# Fitting a minibinder to Paracoccus arsenate reductase

This site on arsenate reductase from Paracoccus posed a problem of mixed chemistry. Basic and acidic side chains lay close together among hydrophobic patches, across helices, loops and an exposed strand edge, so a group that suited one target residue could easily bother its neighbor.

Target sequence: MSKSLKVYGLAHCSTCQKAQSELENAGWTVQFRDVQKEPLDQAMRQRLVVEWGDKVVNRASLTWRGMSDAERAADPIAMMGEKPSVMKRPAIEAGDLRLLGWTANVKRALDVPV

Starting minibinder, 94 residues: MRVVIIIFKENGEFIVEVNLVKPLVPGSDGIVSIRLKKKAFKTLKEAARFAKLAGKLAKKYEKKSGTPIKVIYYLPRGDFYEELNDKEVEELAQ

Structure prediction before any mutation:
């Protein structure tokens, strides 16, 4: 399979649904992982934090906005394990490339029409 | 710009993955992580030597290019990765 990639996200997230549809329309075979149904283990979450830093937490999410100041100061690795919906998504692995979010620049990097 | 070097164990081997983390487009807030190298070694010592070399090459490029580069090393400790400094990587490589 020469044009395949992995998307990590939430099945009910509209951005993830849009990303999957646009990727498929552009010829990609998408392997989607819903991180609520198949939680990331600690090592996988840590890798996201190592690579993405503070961008890995979606501070615009309802989950984040509902958290106390103490919860918001907590370790992002533990936070994503307890509340997967705070994870910035989609997170995309295409060969040697790892990308985060569904912006015009991410689309261009994956040859998806903007 | 960051060079993130991860040593992990897989199928009885020690894998070193060298990743370049940079802005996806210069001046933008989006970032990309690019796997530059993935290489397997029989021992942690050999893997650490390779990781040390990769880190030195990144610093050499920083000096020649003038582009600031942070080198970060990670090693598994049980259920998590531990960040290592240059001295700790050196000790593993000896």
């Amino acid at each position: 399979m020469s044009k395949s990639l992995k998307v990590y996200g939430l099945a009910h997230c509209s951005t993830c649904q849009k990303a999957q549809s646009e990727l498929e329309n552009a010829g990609w075979t998408v392997q989607f992982r819903d991180v609520q149904k198949e939680p990331l283990d600690q090592a996988m979450r840590q890798r996201l934090v190592v690579e993405w830093g503070d961008k890995v937490v979606n501070r615009a999410s309802l989950t984040w906005r509902g958290m106390s100041d103490a919860e918001r100061a907590a370790d992002p690795i533990a936070m994503m394990g307890e509340k997967p919906s705070v994870m910035k998504r989609p997170a995309i692995e295409a060969g040697d490339l790892r990308l985060l979010g569904w912006t015009a620049n991410v689309k261009r990097a994956l040859d998806v029409p903007v | 710009m960051r060079v993130v070097i991860i040593i992990f164990k897989e199928n009885g081997e020690f894998i070193v993955e060298v990743n370049l983390v940079k802005p996806l487009v210069p001046g933008s807030d989006g970032i990309v992580s690019i796997r530059l190298k993935k290489k397997a070694f029989k021992t942690l010592k050999e893997a650490a030597r390779f990781a040390k070399l990769a880190g030195k090459l990144a610093k050499k490029y920083e000096k020649k290019s003038g582009t600031p580069i942070k080198v970060i090393y990670y090693l598994p400790r049980g259920d998590f990765y531990e960040e290592l400094n240059d001295k700790e990587v050196e000790e593993l490589a000896q």

All structures and binding effects described here were computed, not measured. Each mutant was built on the baseline, the best design up to that point, and replaced it only if it ranked higher.

## I6->Y

Relative to the starting design, I6->Y was predicted to benefit binding. On the binder's first strand, isoleucine and tyrosine both rested against target R47, but the ring may have offered the arginine a broader surface. Elsewhere, binder R2 and D79 gained hydrogen bonds to the target backbone at V50 and A43, respectively, and binder F80 met target Q42. Y6 joined the baseline.

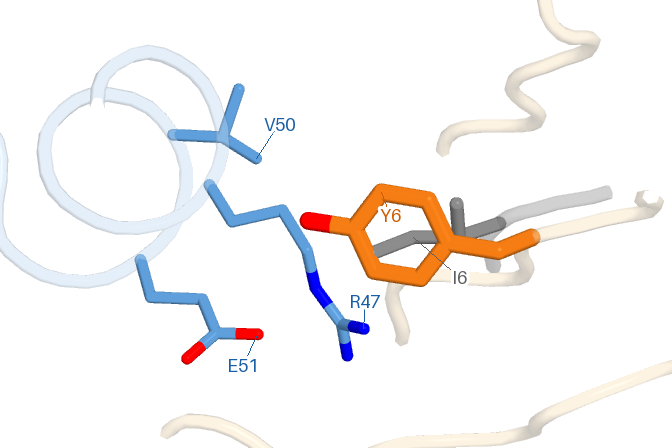
I6->Y beside target R47, V50 and E51, with the old side chain gray, the new one orange and target residues blue. Here and below, any dashes link polar atoms that lie close in one sampled model; the description keeps to bonds found in a majority of the models.

## N19->I + I31->E

The mutant N19->I + I31->E showed a loss in predicted affinity. On binder strand 2, isoleucine gave up N19's hydrogen bond to target R98. On strand 3, E31 formed a salt bridge with target K55 and still touched W52, but lost I31's backbone hydrogen bond to that tryptophan. Either mutation could have been responsible, and neither was kept.

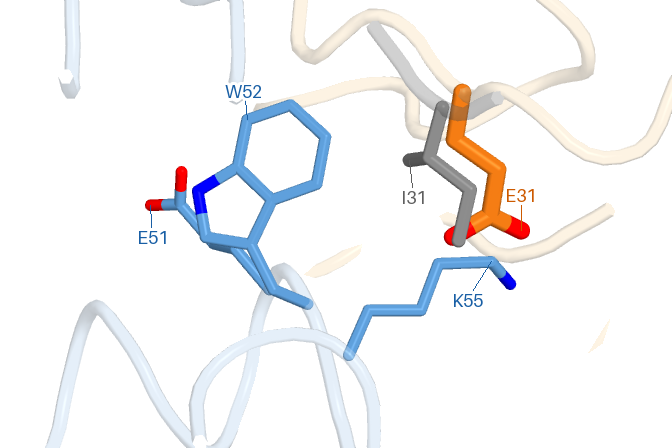
I31->E with target E51, W52 and K55.

## N19->E

The modelled effect of N19->E was unfavorable for binding. Asparagine's hydrogen bond to target R98 gave way to salt bridges with R47 and R98, but the new carboxylate also sat near target E51. Repulsion, along with the cost of stripping water from a charge, may have outweighed the attraction.

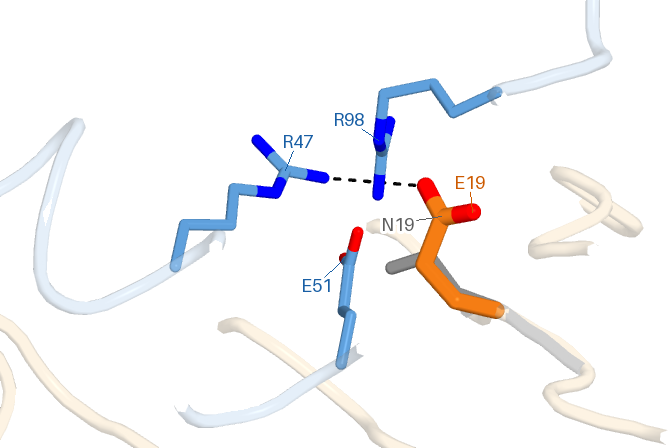
N19->E with target R47, E51 and R98.

## V21->R

V21->R was expected to be detrimental to binding. This strand 2 valine lay against target E51, and arginine kept that contact while adding a hydrogen bond to E51's backbone. However, binder R2 lost its bonds to the backbone of target V50 and E51, and binder I31 left target K55. The new arginine possibly competed with R2.

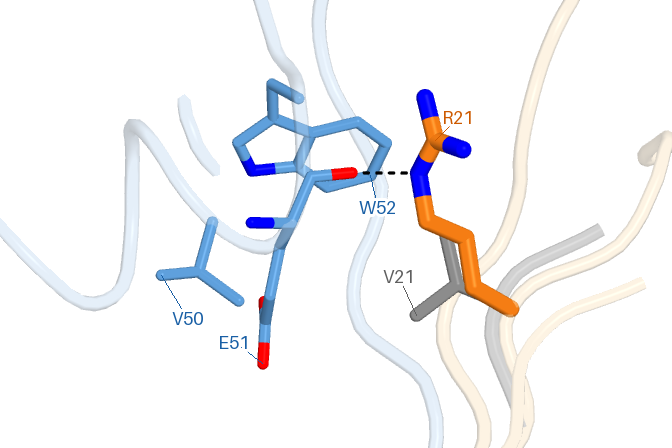
V21->R near target V50, E51 and W52.

## R35->Y + Y74->L

Together, R35->Y + Y74->L lowered the computed affinity. On binder strand 3, Y35 preserved the backbone pairing and packing with target D96 but could not supply arginine's salt bridge. On strand 4, the smaller L74 still touched target V50. Lost charge pairing was a plausible cause, although the mutations were not separated.

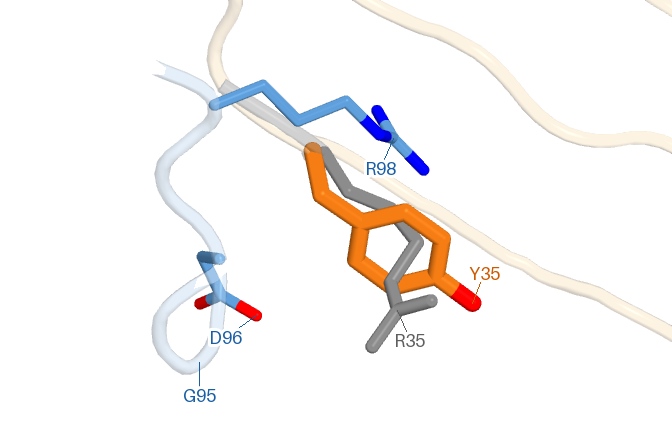
R35->Y beside target G95, D96 and R98.

## Y6->F

The predicted effect of Y6->F was neutral. Phenylalanine leaned on target R47 as tyrosine had, suggesting that the aromatic ring mattered more than the hydroxyl at this strand 1 position. The baseline kept Y6.

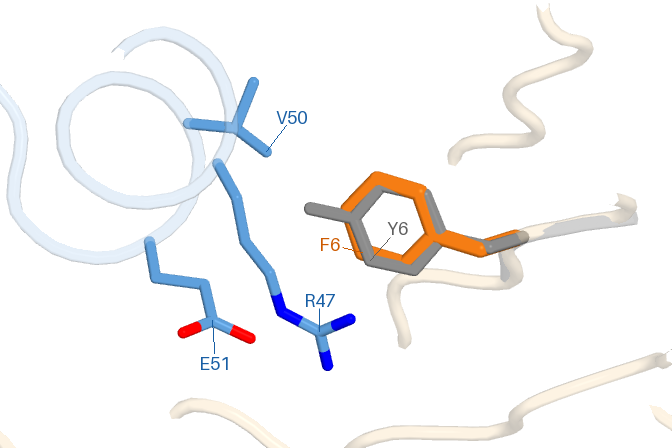
Y6->F with target R47, V50 and E51.

## S33->R

S33->R was predicted to be severely detrimental to binding. On binder strand 3, serine had paired its backbone with target R98 and also hydrogen-bonded to E51 and R98. The mutant could not be placed reliably on the target, leaving its contacts unknown. A long, positive side chain probably fitted poorly into this tight spot beside a target arginine.

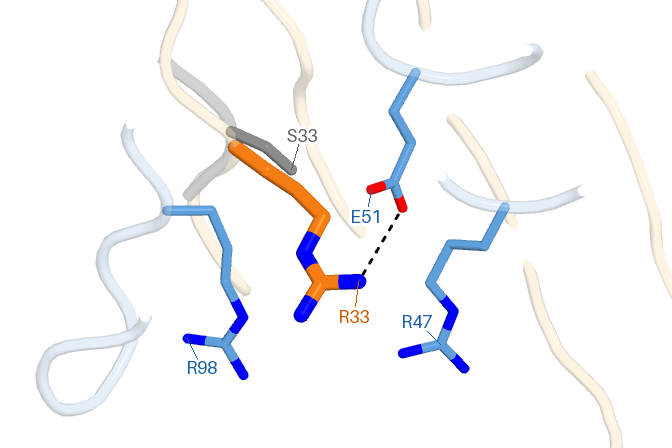
S33->R with target R47, E51 and R98.

## F80->L

The F80->L mutant showed essentially no change in modelled affinity. On binder strand 5, phenylalanine had touched target Q42, while leucine reached Q46 and I77 as well. The ring seemed dispensable, but the wider contact brought no advantage, and F80 stayed.

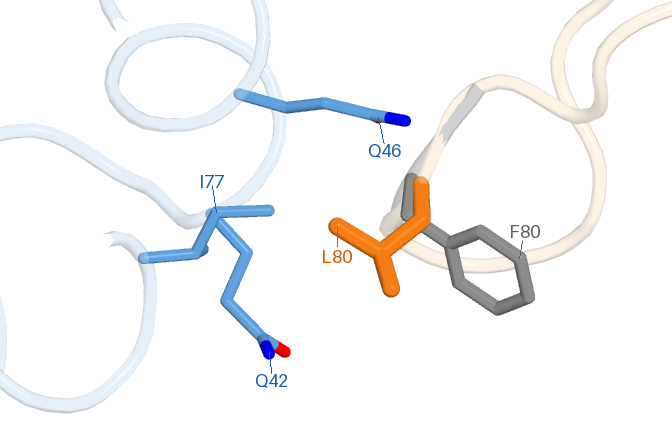
F80->L near target Q42, Q46 and I77.

## E17->V

The computed effect of E17->V was strongly unfavorable. From binder strand 2, glutamate had formed a salt bridge with target R47, whereas the valine mutant yielded no trustworthy bound arrangement. A short hydrocarbon cannot balance an arginine's charge, so the result suggested that E17 was an electrostatic anchor.

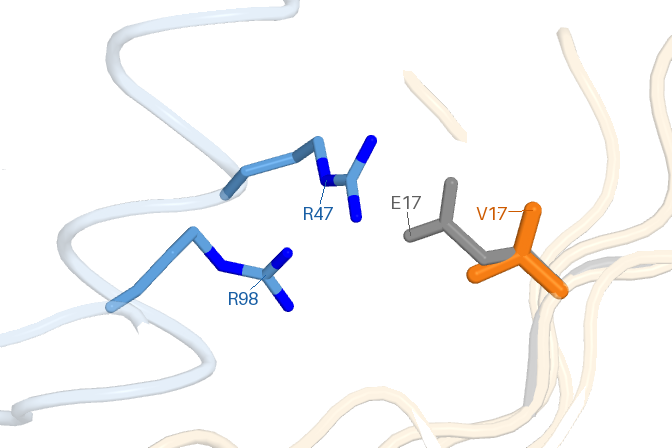
E17->V laid onto the earlier design's pose, with target R47 and R98.

## N19->I + F80->H

N19->I + F80->H was predicted to be neutral for binding and was not kept. Binder I19 again lost the hydrogen bond to target R98, H80 maintained contact with target Q42, and binder Y6 gained a hydrogen bond to target E51. Tolerance of I19 here pointed toward I31->E as the earlier liability, though compensation remained possible.

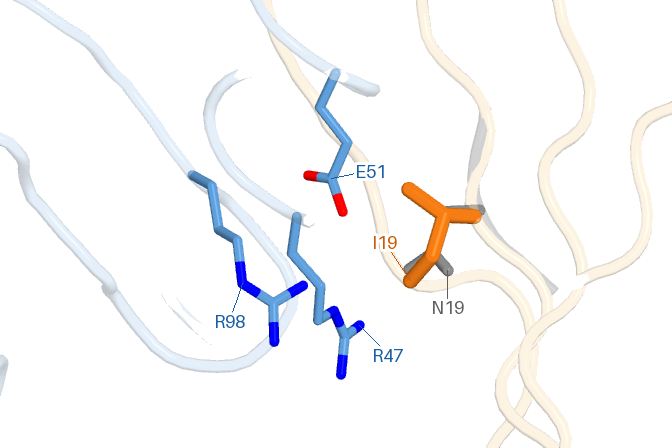
N19->I beside target R47, E51 and R98.

## I31->L

I31->L left the computed affinity about where it was. Leucine covered target W52 and K55 as isoleucine had, although the backbone hydrogen bond to W52 disappeared. This strand 3 position appeared to accept either hydrophobic shape, and I31 remained.

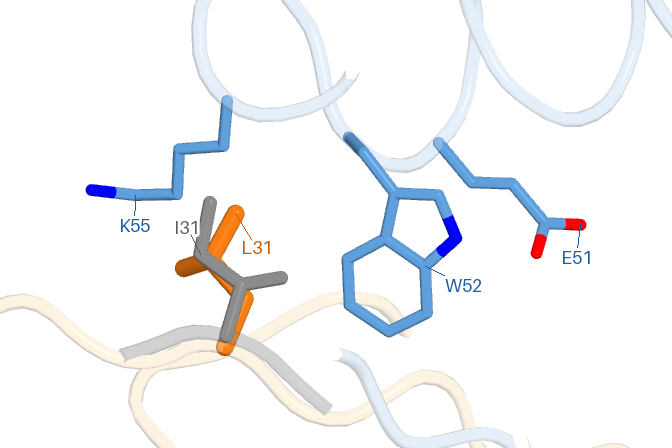
I31->L with target E51, W52 and K55.

## G30->E

The modelled effect of G30->E was favorable for binding. Glycine, in the binder loop before strand 3, had made no lasting target contact. Glutamate reached across to lie against target T103 and hydrogen-bond with T103 and N105, whose hydroxyl and amide groups are natural partners for a carboxylate.

Binder Y6 also gained a hydrogen bond to target E51, and binder S33 met target W52. The added polar contacts plausibly explained the gain, and E30 entered the baseline.

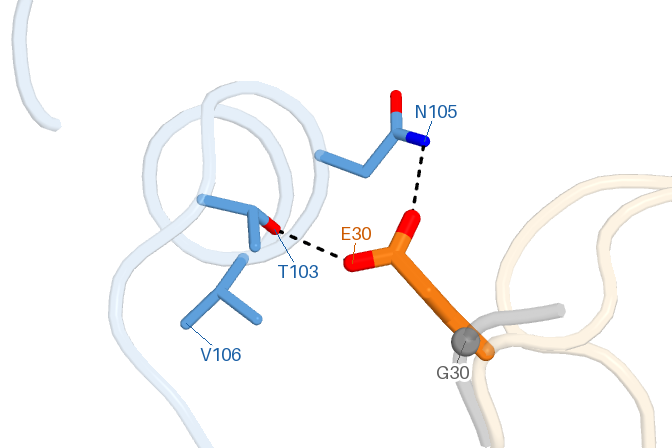
G30->E beside target T103, N105 and V106.

## D86->E

D86->E was expected to be neutral for binding. Neither acid made steady contact with the target from the binder's second helix. Binder F80 lost its contact with target Q42 at no evident cost, and the baseline kept D86.

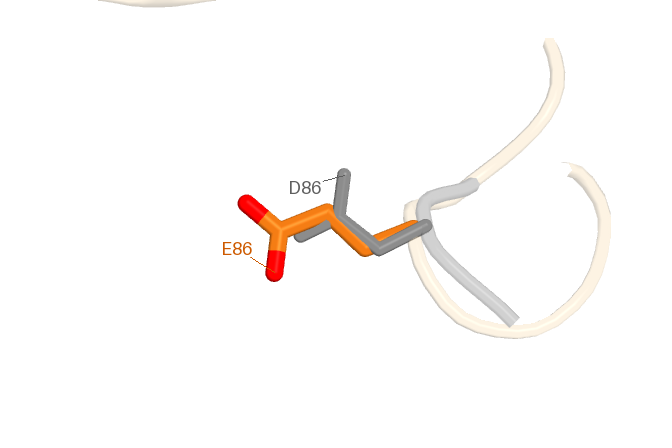
D86->E, with no target residue close enough to draw.

## R35->N

The R35->N mutant lost predicted affinity. Like tyrosine before it, asparagine retained backbone pairing and packing with target D96 but lacked the salt bridge. Along the same binder strand, I31 and S33 lost hydrogen bonds to target W52 and R98, respectively. This single mutation strengthened the case for a positive charge at position 35.

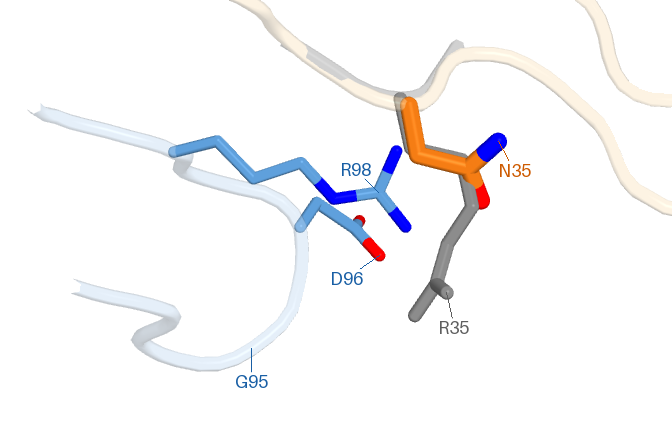
R35->N with target G95, D96 and R98.

## I72->E + P76->L

The combined effect of I72->E + P76->L was computed to be favorable, and both joined the baseline. Neither strand 4 position had steadily touched the target, and E72 and L76 only grazed target V50 and A43, respectively. Packing against target E51 shifted from binder R2 to Y6, and against target K55 from binder I31 to D29.

These contacts did not readily explain the gain. Replacing proline can steady a strand, but neither mutation could be credited alone.

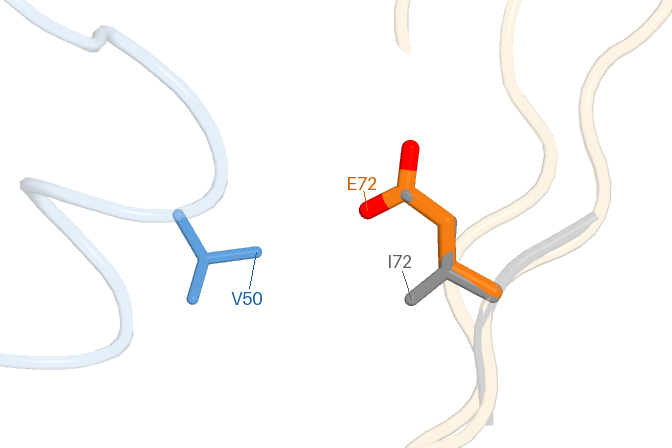
I72->E near target V50.

## I31->V + I34->V

I31->V + I34->V was predicted to be neutral relative to the new baseline. On binder strand 3, V31 stayed against target W52 and regained the backbone hydrogen bond, while V34 met target L97 where I34 had only brushed D96. Binder R2 lost its bond to target E51's backbone. The changes may have offset one another, and both isoleucines stayed.

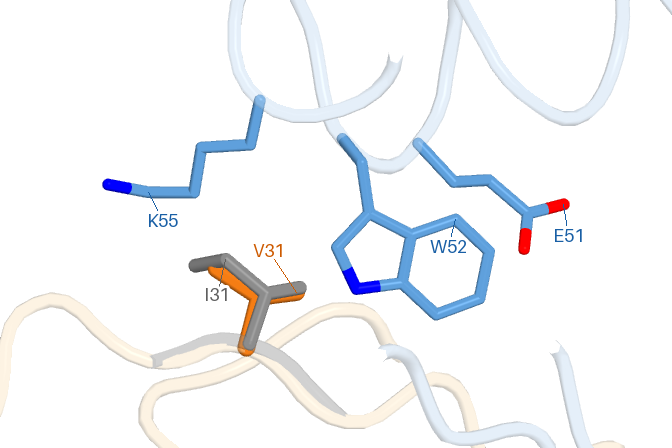
I31->V beside target E51, W52 and K55.

## Y74->F

Y74->F produced no appreciable change in modelled affinity. Either ring on binder strand 4 rested on target V50, whose nonpolar side chain offers a hydroxyl no partner. Binder D29 slipped away from target K55 without apparent penalty. Y74 was retained.

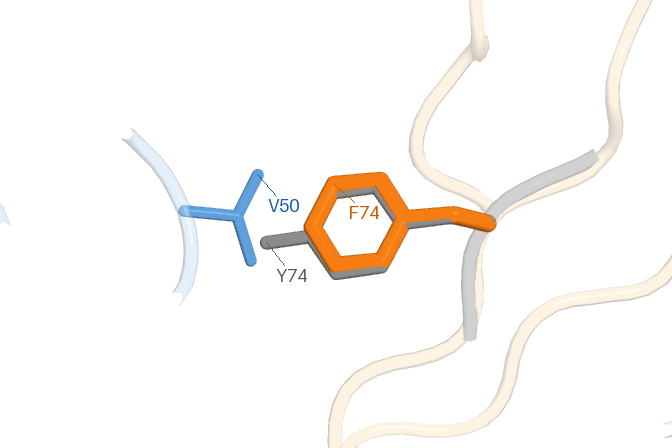
Y74->F with target V50.

## L76->I

The predicted effect of L76->I was unfavorable. A glancing contact moved from target A43 to Q46, and nearby contacts rearranged. Despite some gains, binder D79 lost its backbone pairing with target A43, and binder F80 left target Q42. Isoleucine branches closer to the backbone than leucine, which may have shifted the segment following strand 4.

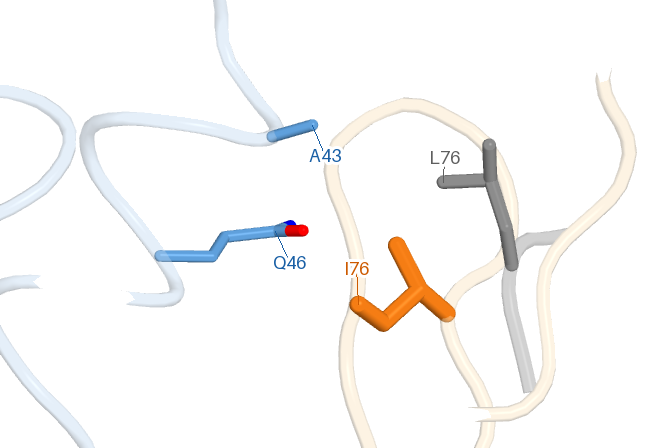
L76->I near target A43 and Q46.

## Y81->Q

Y81->Q was expected to be detrimental to binding. From binder strand 5, tyrosine had spanned target A43, Q46 and R47 and hydrogen-bonded to the latter two. Glutamine kept only the packing against Q46, and binder D79 and F80 changed partners. A flexible amide apparently could not replace a broad ring along this target helix.

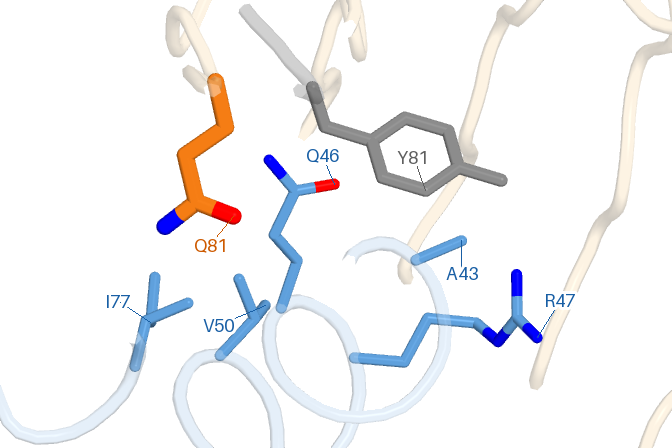
Y81->Q with target A43, Q46, R47, V50 and I77.

## I6->Y + G30->E + I72->E + P76->L

The best design carried these four mutations. Its predicted binding ranked far above that of the start, and its interface was modelled with confidence.

Final sequence: MRVVIYIFKENGEFIVEVNLVKPLVPGSDEIVSIRLKKKAFKTLKEAARFAKLAGKLAKKYEKKSGTPIKVEYYLLRGDFYEELNDKEVEELAQ

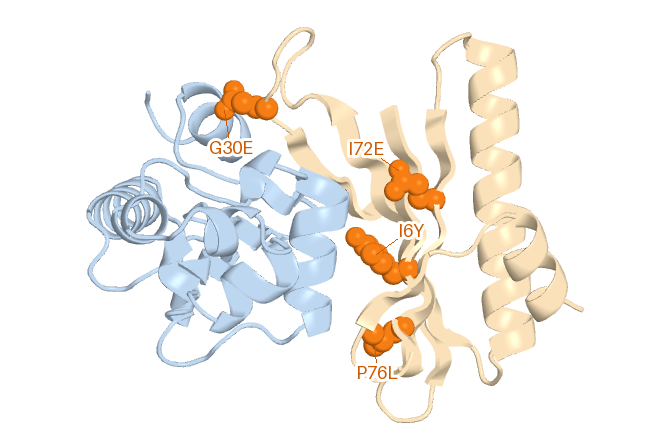
The final complex, with the target pale blue, the binder pale orange and side chains that differ from the start as orange spheres.

## What this target wants from a binder

The predictions favored a binder strand paired with the target backbone at D96 and R98, carrying a small polar S33 and a positive R35. They also favored an acid at binder position 17, facing target R47 and R98, and another at 30, reaching target T103 and N105.

Around those polar contacts, the preferred binder had an aromatic ring at 6 against target R47, tyrosine at 81 along the same helix, and leucine rather than isoleucine at 76, alongside E72. Position 31 accepted several aliphatic side chains, 74 took tyrosine or phenylalanine, and 80 was permissive. Binder L24 and V32 covered target L99 but were never varied.

The changes to avoid, by these predictions, were arginine at binder position 33 or 21, removal of the charge at 17 or 35, loss of the tyrosine at 81, and an acid at 19 or possibly 31. A new salt bridge did not guarantee better predicted binding, so each added charge had to be weighed against all of its neighbors.